# Reading a minibinder's interface with a bacterial acetyltransferase

The starting design is a 94-residue helical minibinder against bacterial [ribosomal protein bS18]-alanine N-acetyltransferase. Its first two helices lie across the target, and the loop leading to helix 3 reaches in among the target's strands and loops.

Target: MIKKISYCNTNMAQQLADLEKEIFGTAWNKELIKQKINNDEFLYWVYEINSEIVGYLAIQKNFKELHILGIGVKEIFRNQSIAKKLTIELIDYFEESKYEQILLEVRVSNSVAINMYESFGFKHYGVREKYYKNEDANLFRLEKTYV

Starting design: MTIKEIQKKGKKIFLIIDKIRRLAEEHPNPPSREELIDVLYDLNYVLKNGFLDYESDRDDKEFLEEKLNEAKKINKKLQKIYKKFKKEVEEYEN

Computed backbone of the complex, before any changes:
């Protein structure tokens, strides 16, 4: 089940931070996560199986842009289209919103994520050299089509 | 500084830009608005790169220190433009 997080208490912020550490090896400051969600600056979708959060999508709002901060799925639940389902929720939200673009950075070596984003119509628009310590980032965006 | 201390300082800068962004959204007319927004984008980029992106090197102290120092430099520029913008808000609302 996918849920959009509208309010974040300290316990939920800790659960998100713990999940981030499991998936990415480091954790955000949970107080920042809590503050940004509750101030309507961040958007989170979570995927739950048996009342356990197994995947998430984190978005930063910035003017008329939505920035993907990350998408993560627990290793044992990968290859079940969870990341694709989370991305569909973001795109549905985006299409009905005031935002004009979805933007992301992704490691040039992350062909799985790149292929997924391209399948949703995200287009490559640049490269940021040394965006990561030892690797460049590909820049992708999805724009609304105006009639 | 420890990684946690660097992250705390980055958070502080990041929270400052939220207030300034909202003011820029509320006041479309001041002449320095476009420059203010450009600097807000630059600062957001560095903060996102160092402190927000999940796949970033957030466990690397040297990487984080570099991003924090870069953010501090941009924030000094932001504060100068913000002072000018605030004065213009007063002028262009009268």
């Amino acid at each position: 089940m996918i849920k959009k997080i509208s309010y974040c208490n300290t316990n939920m912020a800790q659960q998100l931070a713990d999940l981030e550490k499991e998936i990415f090896g480091t954790a955000w400051n949970k107080e920042l996560i809590k503050q940004k969600i509750n101030n309507d600056e961040f958007l989170y979708w979570v995927y739950e199986i048996n009342s356990e959060i197994v995947g998430y999508l984190a978005i930063q709002k910035n003017f008329k842009e939505l920035h993907i901060l990350g998408i993560g799925v627990k290793e044992i639940f990968r290859n079940q289209s969870i990341a694709k389902k989370l991305t569909i929720e973001l795109i549905d939200y985006f299409e009905e919103s005031k935002y004009e673009q979805i933007l992301l950075e992704v490691r040039v070596s992350n062909s799985v994520a790149i292929n997924m984003y391209e399948s949703f119509g995200f287009k490559h628009y640049g490269v940021r050299e040394k965006y990561y310590k030892n690797e460049d980032a590909n820049l992708f965006r999805l724009e609304k089509t105006y009639v | 500084m420890t990684i946690k201390e660097i992250q705390k300082k980055g958070k502080k800068i990041f929270l400052i830009i939220d207030k300034i962004r909202r003011l820029a959204e509320e006041h479309p007319n001041p002449p320095s608005r476009e420059e203010l927004i450009d600097v807000l984008y630059d600062l957001n980029y560095v903060l996102k790169n160092g402190f927000l992106d999940y796949e970033s090197d957030r466990d690397d102290k040297e990487f984080l220190e570099e991003k924090l120092n870069e953010a501090k430099k941009i924030n000094k520029k932001l504060q100068k433009i913000y002072k000018k913008f605030k004065k213009e808000v007063e002028e262009y609302e009268n």

Nothing here has been measured: every structure and outcome comes from a computational prediction. Each step is compared with the baseline, the best design so far.

## 1. Asp59Glu + Phe63Gln

Is Asp59Glu + Phe63Gln likely to harm binding?

Prediction: Yes, likely very harmful, so the baseline stands. The binder's loop residue Asp59 rests on target Thr26, and its helix 3 residue Phe63 on target Lys133. The variant cannot be placed reliably, leaving its contacts unknown.

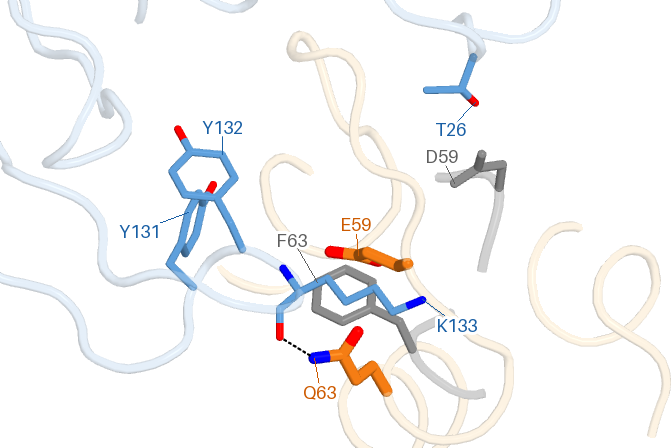
Asp59Glu + Phe63Gln near target Thr26 and Lys133, with old side chains gray, new ones orange and target residues blue. Dashes in these pictures mark polar contacts in a single prediction; the text goes by what most predictions agree on, which may be fewer bonds.

## 2. Lys4Asp + Lys11Trp + Asn49Gln

Any binding penalty from Lys4Asp + Lys11Trp + Asn49Gln?

Prediction: None; it's a large bonus, and all three enter the baseline. In helix 1, position 4 has no lasting contact either way, while Trp11 replaces lysine against target Leu32. In helix 2, Gln49 keeps the hydrogen bond to target Tyr131's backbone and also reaches that of Lys130. A broader nonpolar surface and a longer amide may both help, but neither is tested alone.

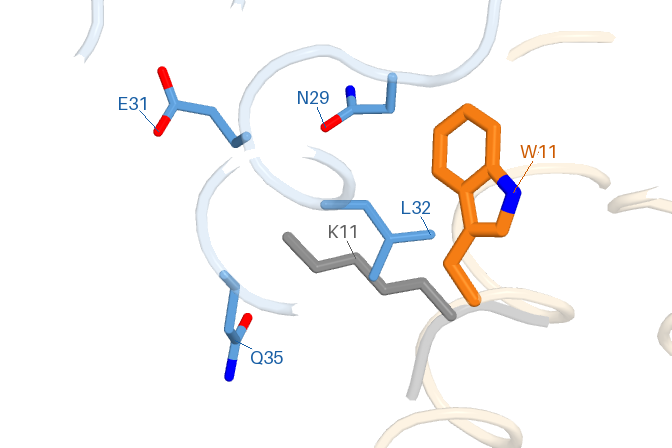
Lys11Trp beside target Leu32 and Gln35.

## 3. Leu15Glu + Glu25Val + Lys48Gly

Should I prioritize Leu15Glu + Glu25Val + Lys48Gly when choosing binders to make?

Prediction: No; binding falls sharply. In helix 1, Glu15 only grazes target Leu32 and Gln35, where leucine packs, while Val25 still meets target Phe63. In helix 2, Gly48 gives up lysine's salt bridge to target Glu105 and hydrogen bond to His67. These losses plausibly contribute, and glycine may also loosen the helix.

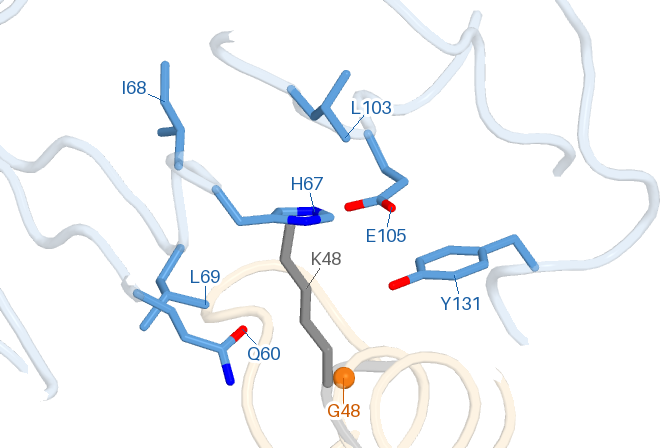
Lys48Gly beside target His67, Leu69 and Glu105.

## 4. Glu25Met + Phe51Val + Asp60Trp

Is Glu25Met + Phe51Val + Asp60Trp likely to hurt binding?

Prediction: Yes, likely severely. In the baseline, Glu25 touches target Phe63, Phe51 in helix 2 hydrogen-bonds through its backbone to target Trp28, and loop residue Asp60 pairs with target Lys133. Tryptophan cannot form that salt bridge, but without a dependable model of the complex the cause stays open.

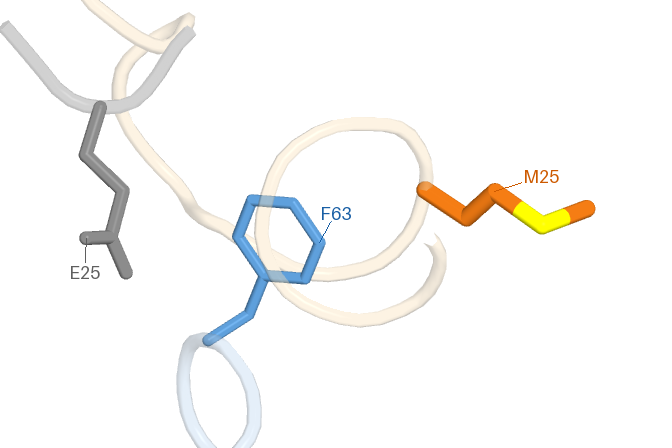
Glu25Met near target Phe63, with the variant laid onto the baseline's pose.

## 5. Arg21Trp + Tyr54Arg

Does Arg21Trp + Tyr54Arg carry a binding penalty?

Prediction: Yes, a heavy one. Trp21 in helix 1 still touches target Phe63 but loses arginine's salt bridge to Glu41. In the loop, Arg54 keeps the backbone hydrogen bond with target Leu69 but loses tyrosine's contacts with target Tyr44, Tyr56 and Ala58. Either substitution could be responsible.

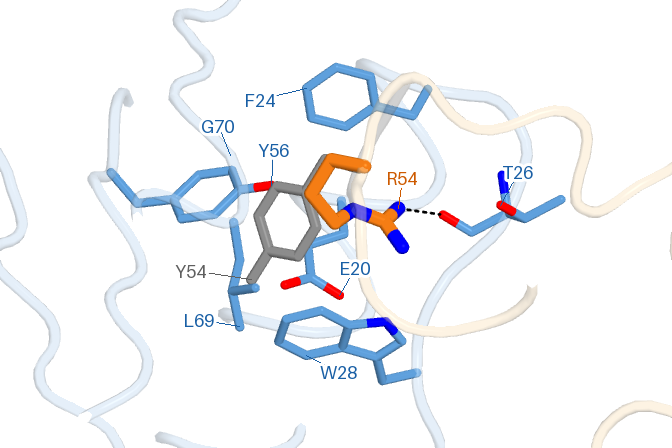
Tyr54Arg among target Glu20, Phe24, Trp28 and Leu69.

## 6. Glu25Phe

Should I prioritize Glu25Phe?

Prediction: No, deprioritize it; binding falls. An aromatic ring might seem a natural partner for target Phe63, yet Phe25 hardly reaches it, whereas glutamate packs there. Binder Arg21 also loses contact with target Asn62, suggesting that the ring fits this edge poorly.

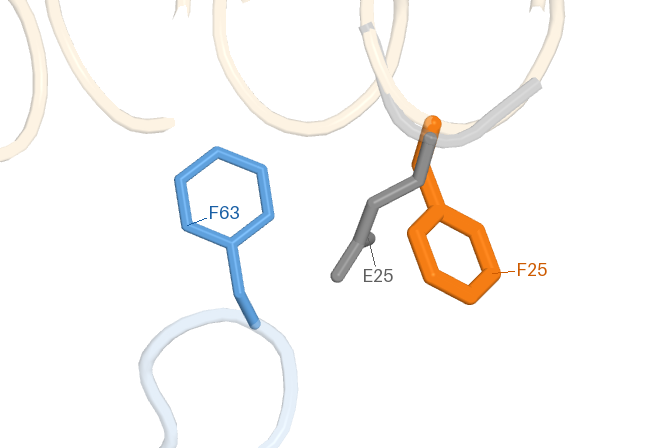
Glu25Phe beside target Phe63.

## 7. Arg22Leu + Lys48Glu + Asp59Pro

Is Arg22Leu + Lys48Glu + Asp59Pro likely to harm binding?

Prediction: Yes, likely very harmful. Leu22 in helix 1 forfeits the salt bridge to target Glu41, and Glu48 puts a negative charge beside target Glu105, its former partner. Pro59 settles against target Thr26. Lost attraction and new repulsion offer a reasonable explanation, though their shares are unknown.

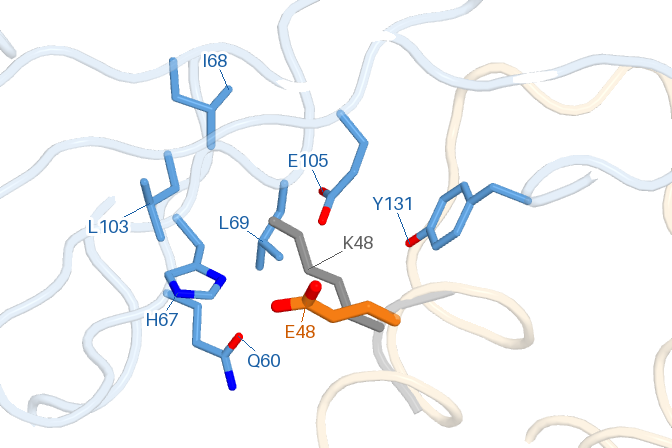
Lys48Glu near target His67, Leu69 and Glu105.

## 8. Leu15Pro + Leu52Asp

Any binding penalty from Leu15Pro + Leu52Asp?

Prediction: Yes, a large penalty. In the baseline, Leu15 lies against target Leu32 and Gln35, and Leu52 in helix 2 against target Trp28 and Phe42. The variant's placement is too uncertain to interpret. Proline may disrupt helix 1, and aspartate would probably be costly to bury beside aromatic rings.

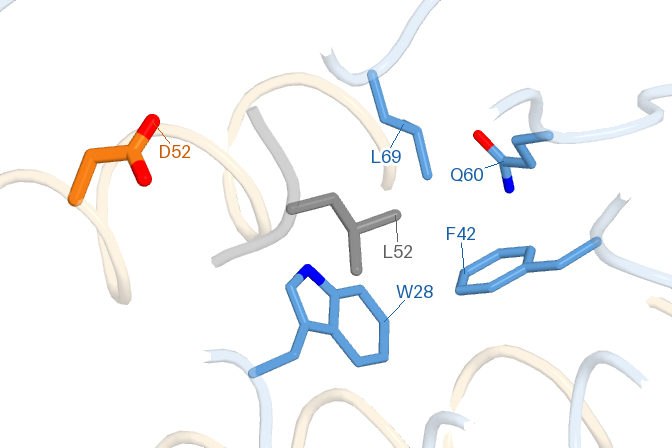
Leu52Asp near target Trp28 and Phe42, with the variant overlaid on the baseline's pose.

## 9. Asn44Ser + Asp53Tyr + Tyr54Val

Does Asn44Ser + Asp53Tyr + Tyr54Val deserve priority?

Prediction: No; binding falls. Ser44 in helix 2 preserves the hydrogen bond to target Gln60. In the loop, Tyr53 replaces a like-charge encounter with target Glu105 by packing, but loses a hydrogen bond to Tyr132. Val54 keeps its backbone bond while shedding much of tyrosine's packing, which may outweigh any electrostatic relief.

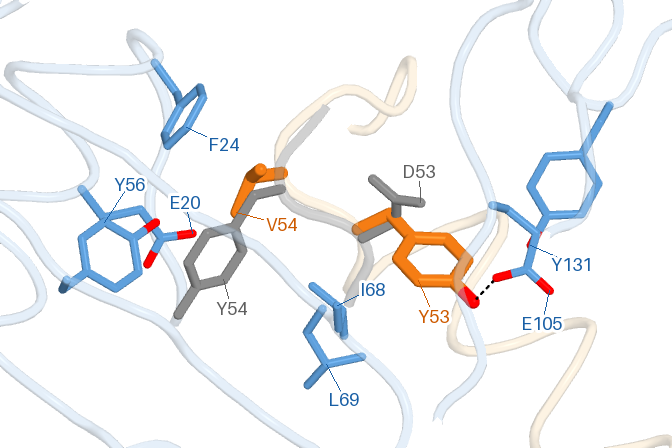
Asp53Tyr + Tyr54Val among target Phe24, Leu69 and Glu105.

## 10. Leu15Gly + Gln49Arg

Is Leu15Gly + Gln49Arg likely to be harmful to binding?

Prediction: Yes, likely harmful. Gly15 abandons the packing against target Leu32 and Gln35. Arg49 still bonds to the backbone of target Lys130 and Tyr131, but its own backbone bond to Tyr131 disappears, as does binder Asp53's bond to target Tyr132. Lost packing and a more flexible helix may contribute.

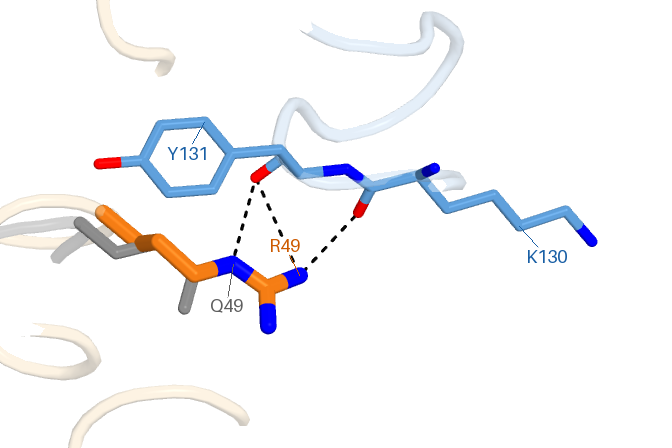
Gln49Arg beside target Lys130 and Tyr131.

## 11. Arg58Trp

Any binding penalty from Arg58Trp?

Prediction: None; it's a bonus, and Trp58 joins the baseline. This loop position trades a salt bridge with target Glu20 for packing along Thr26, Ala27 and Trp28. Covering that target loop seems worth more than the charge pair, although contacts also shift elsewhere, with binder Trp11 gaining a hydrogen bond to target Gln35.

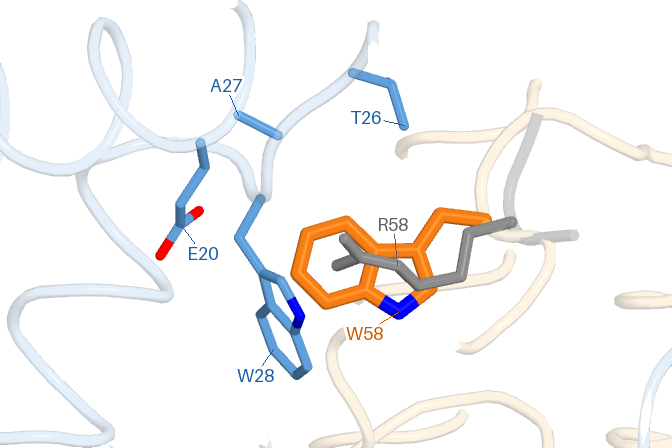
Arg58Trp near target Glu20, Thr26, Ala27 and Trp28.

## 12. Lys8Gln + Asp18Ala

Should I prioritize Lys8Gln + Asp18Ala?

Prediction: Yes; binding rises, and both helix 1 substitutions are carried forward. Gln8 only brushes target Leu32, where lysine packs. Asp18 hydrogen-bonds to target Asn39 but sits near negatively charged Glu41; Ala18 simply packs against that glutamate, as binder Phe14 now does too. Relief of repulsion is plausible, though the pair shares the credit.

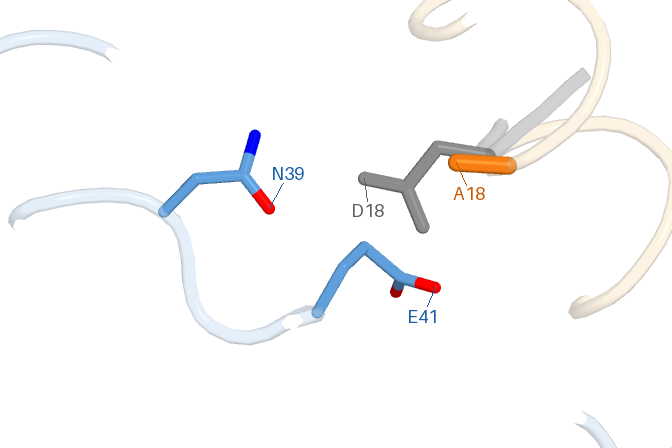
Asp18Ala beside target Asn39 and Glu41.

## 13. Trp58Leu

Is Trp58Leu likely to harm binding?

Prediction: No, likely neutral, and the baseline keeps tryptophan. Leucine covers the same target residues, Thr26, Ala27 and Trp28, although binder Tyr54 loses touch with target Phe24. This patch apparently does not require an aromatic ring.

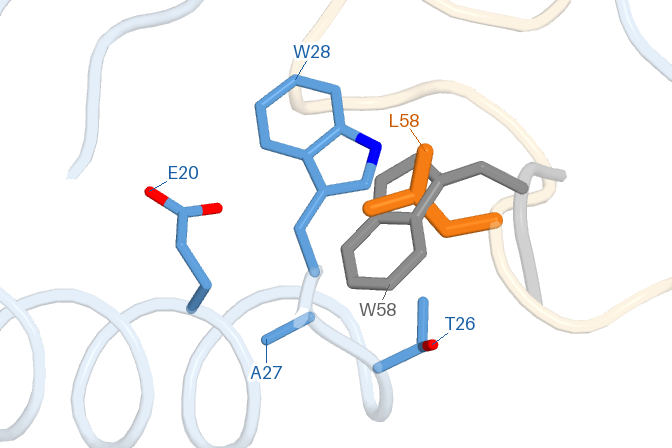
Trp58Leu beside target Thr26, Ala27 and Trp28.

## 14. Leu52Phe

Is there a binding penalty from Leu52Phe?

Prediction: None, and no bonus either, so leucine stays. Phenylalanine keeps the contacts with target Phe42 and Leu69 and adds Trp28, while binder Phe51 and Asp53 lose hydrogen bonds. This nonpolar site seems to accept extra bulk without rewarding it.

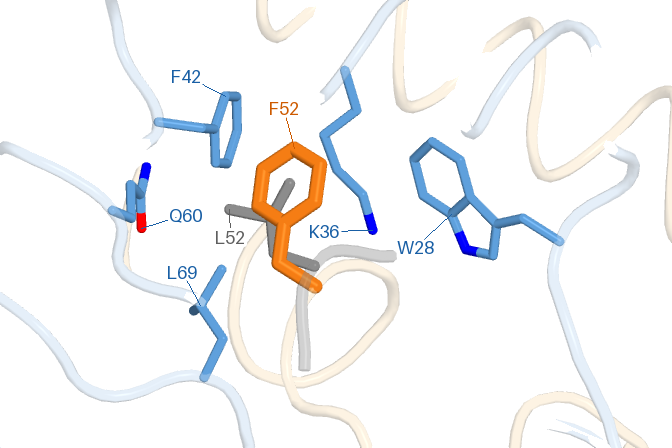
Leu52Phe among target Trp28, Phe42 and Leu69.

## 15. Ile37Lys

Should I prioritize Ile37Lys?

Prediction: No particular reason; binding is essentially unchanged, and isoleucine stays. Either side chain at this helix 2 position rests against target Phe63. Lysine's hydrocarbon stem probably stands in for isoleucine.

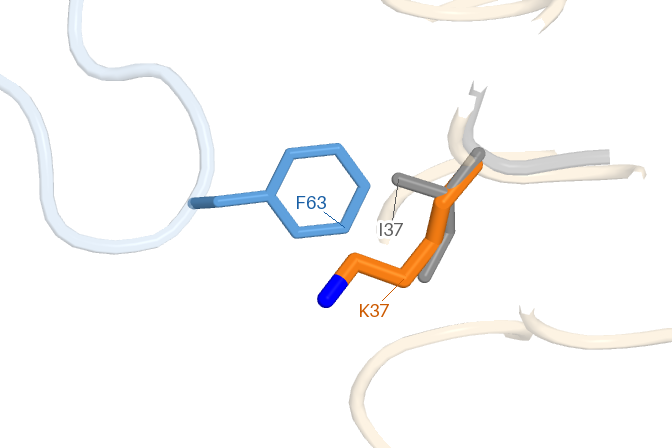
Ile37Lys beside target Phe63.

## 16. Arg22Lys + Tyr54Arg

Is Arg22Lys + Tyr54Arg likely to hurt binding?

Prediction: No, likely neutral; the baseline stands. Lys22 keeps the salt bridge to target Glu41 and adds Asp40. Arg54 loses much of tyrosine's packing but retains the backbone bond to target Leu69, pairs with Glu20 and hydrogen-bonds to Thr26. These polar contacts may compensate. The loss in step 5 could therefore reflect Arg21Trp, or the different way Arg54 sits there.

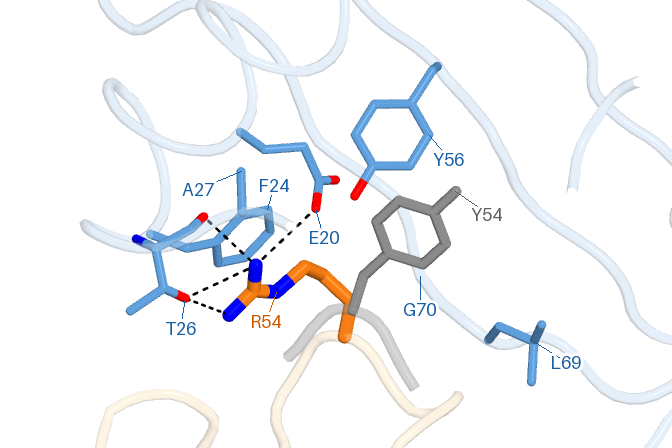
Tyr54Arg near target Glu20, Phe24, Thr26 and Leu69.

## 17. Trp58Lys

Any binding penalty from Trp58Lys?

Prediction: None, and no bonus either, so tryptophan remains. Lysine loses target Ala27 but still lies along Thr26 and Trp28, and it forms a salt bridge with Glu20. Tryptophan, leucine and lysine all cover this target loop, which may explain their similar standing.

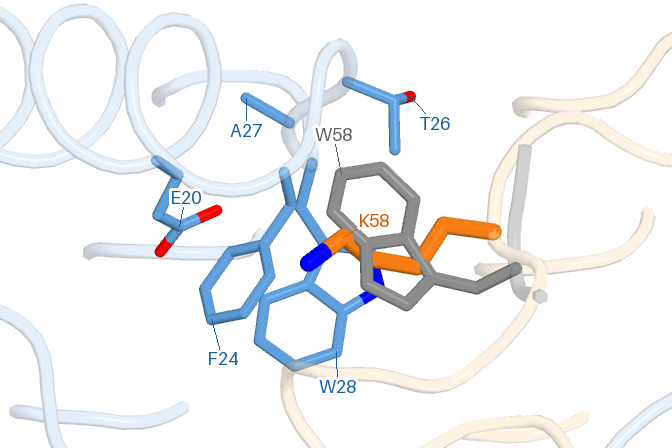
Trp58Lys near target Glu20, Thr26 and Trp28.

## What the predictions favor

The best design overall carries Lys4Asp + Lys8Gln + Lys11Trp + Asp18Ala + Asn49Gln + Arg58Trp. It ranks far above the start, with a confidently predicted interface.

Sequence: MTIDEIQQKGWKIFLIIAKIRRLAEEHPNPPSREELIDVLYDLNYVLKQGFLDYESDWDDKEFLEEKLNEAKKINKKLQKIYKKFKKEVEEYEN

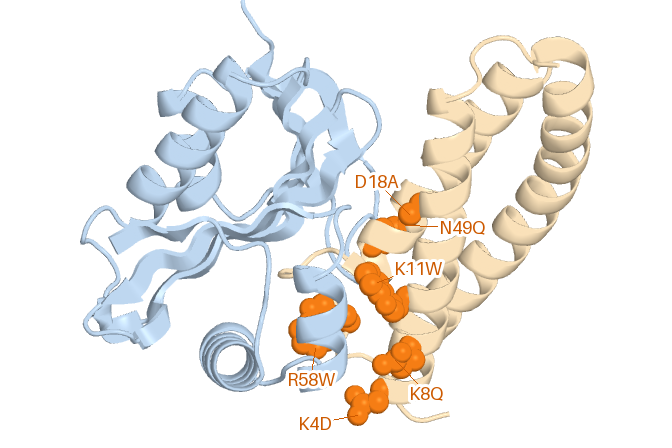
The whole final complex, with the target pale blue, the binder pale orange and side chains that differ from the start as orange spheres.

Along binder helix 1, the predictions favor nonpolar bulk at positions 11 and 15, near target Leu32 and Gln35. Around target Glu41, they favor a small neutral residue at binder position 18 and positive charges at 21 and 22. In helix 2, they favor Lys48 facing target Glu105, Gln49 against target Tyr131, and leucine or phenylalanine at 52. Most of these preferences are inferred from combined substitutions.

In the binder's loop, position 54 holds a backbone bond to target Leu69 and appears to suit a large side chain: tyrosine packs widely, and arginine is tolerated in one setting. Position 58 does best with a side chain that lies along target Thr26 and Trp28, whether tryptophan, leucine or lysine.

The predictions disfavor phenylalanine at binder position 25, along with combinations that put glycine or proline into the contacting helices, place acids beside target glutamates or nonpolar patches, or replace the binder's Asp60 or Phe63 next to target Lys133.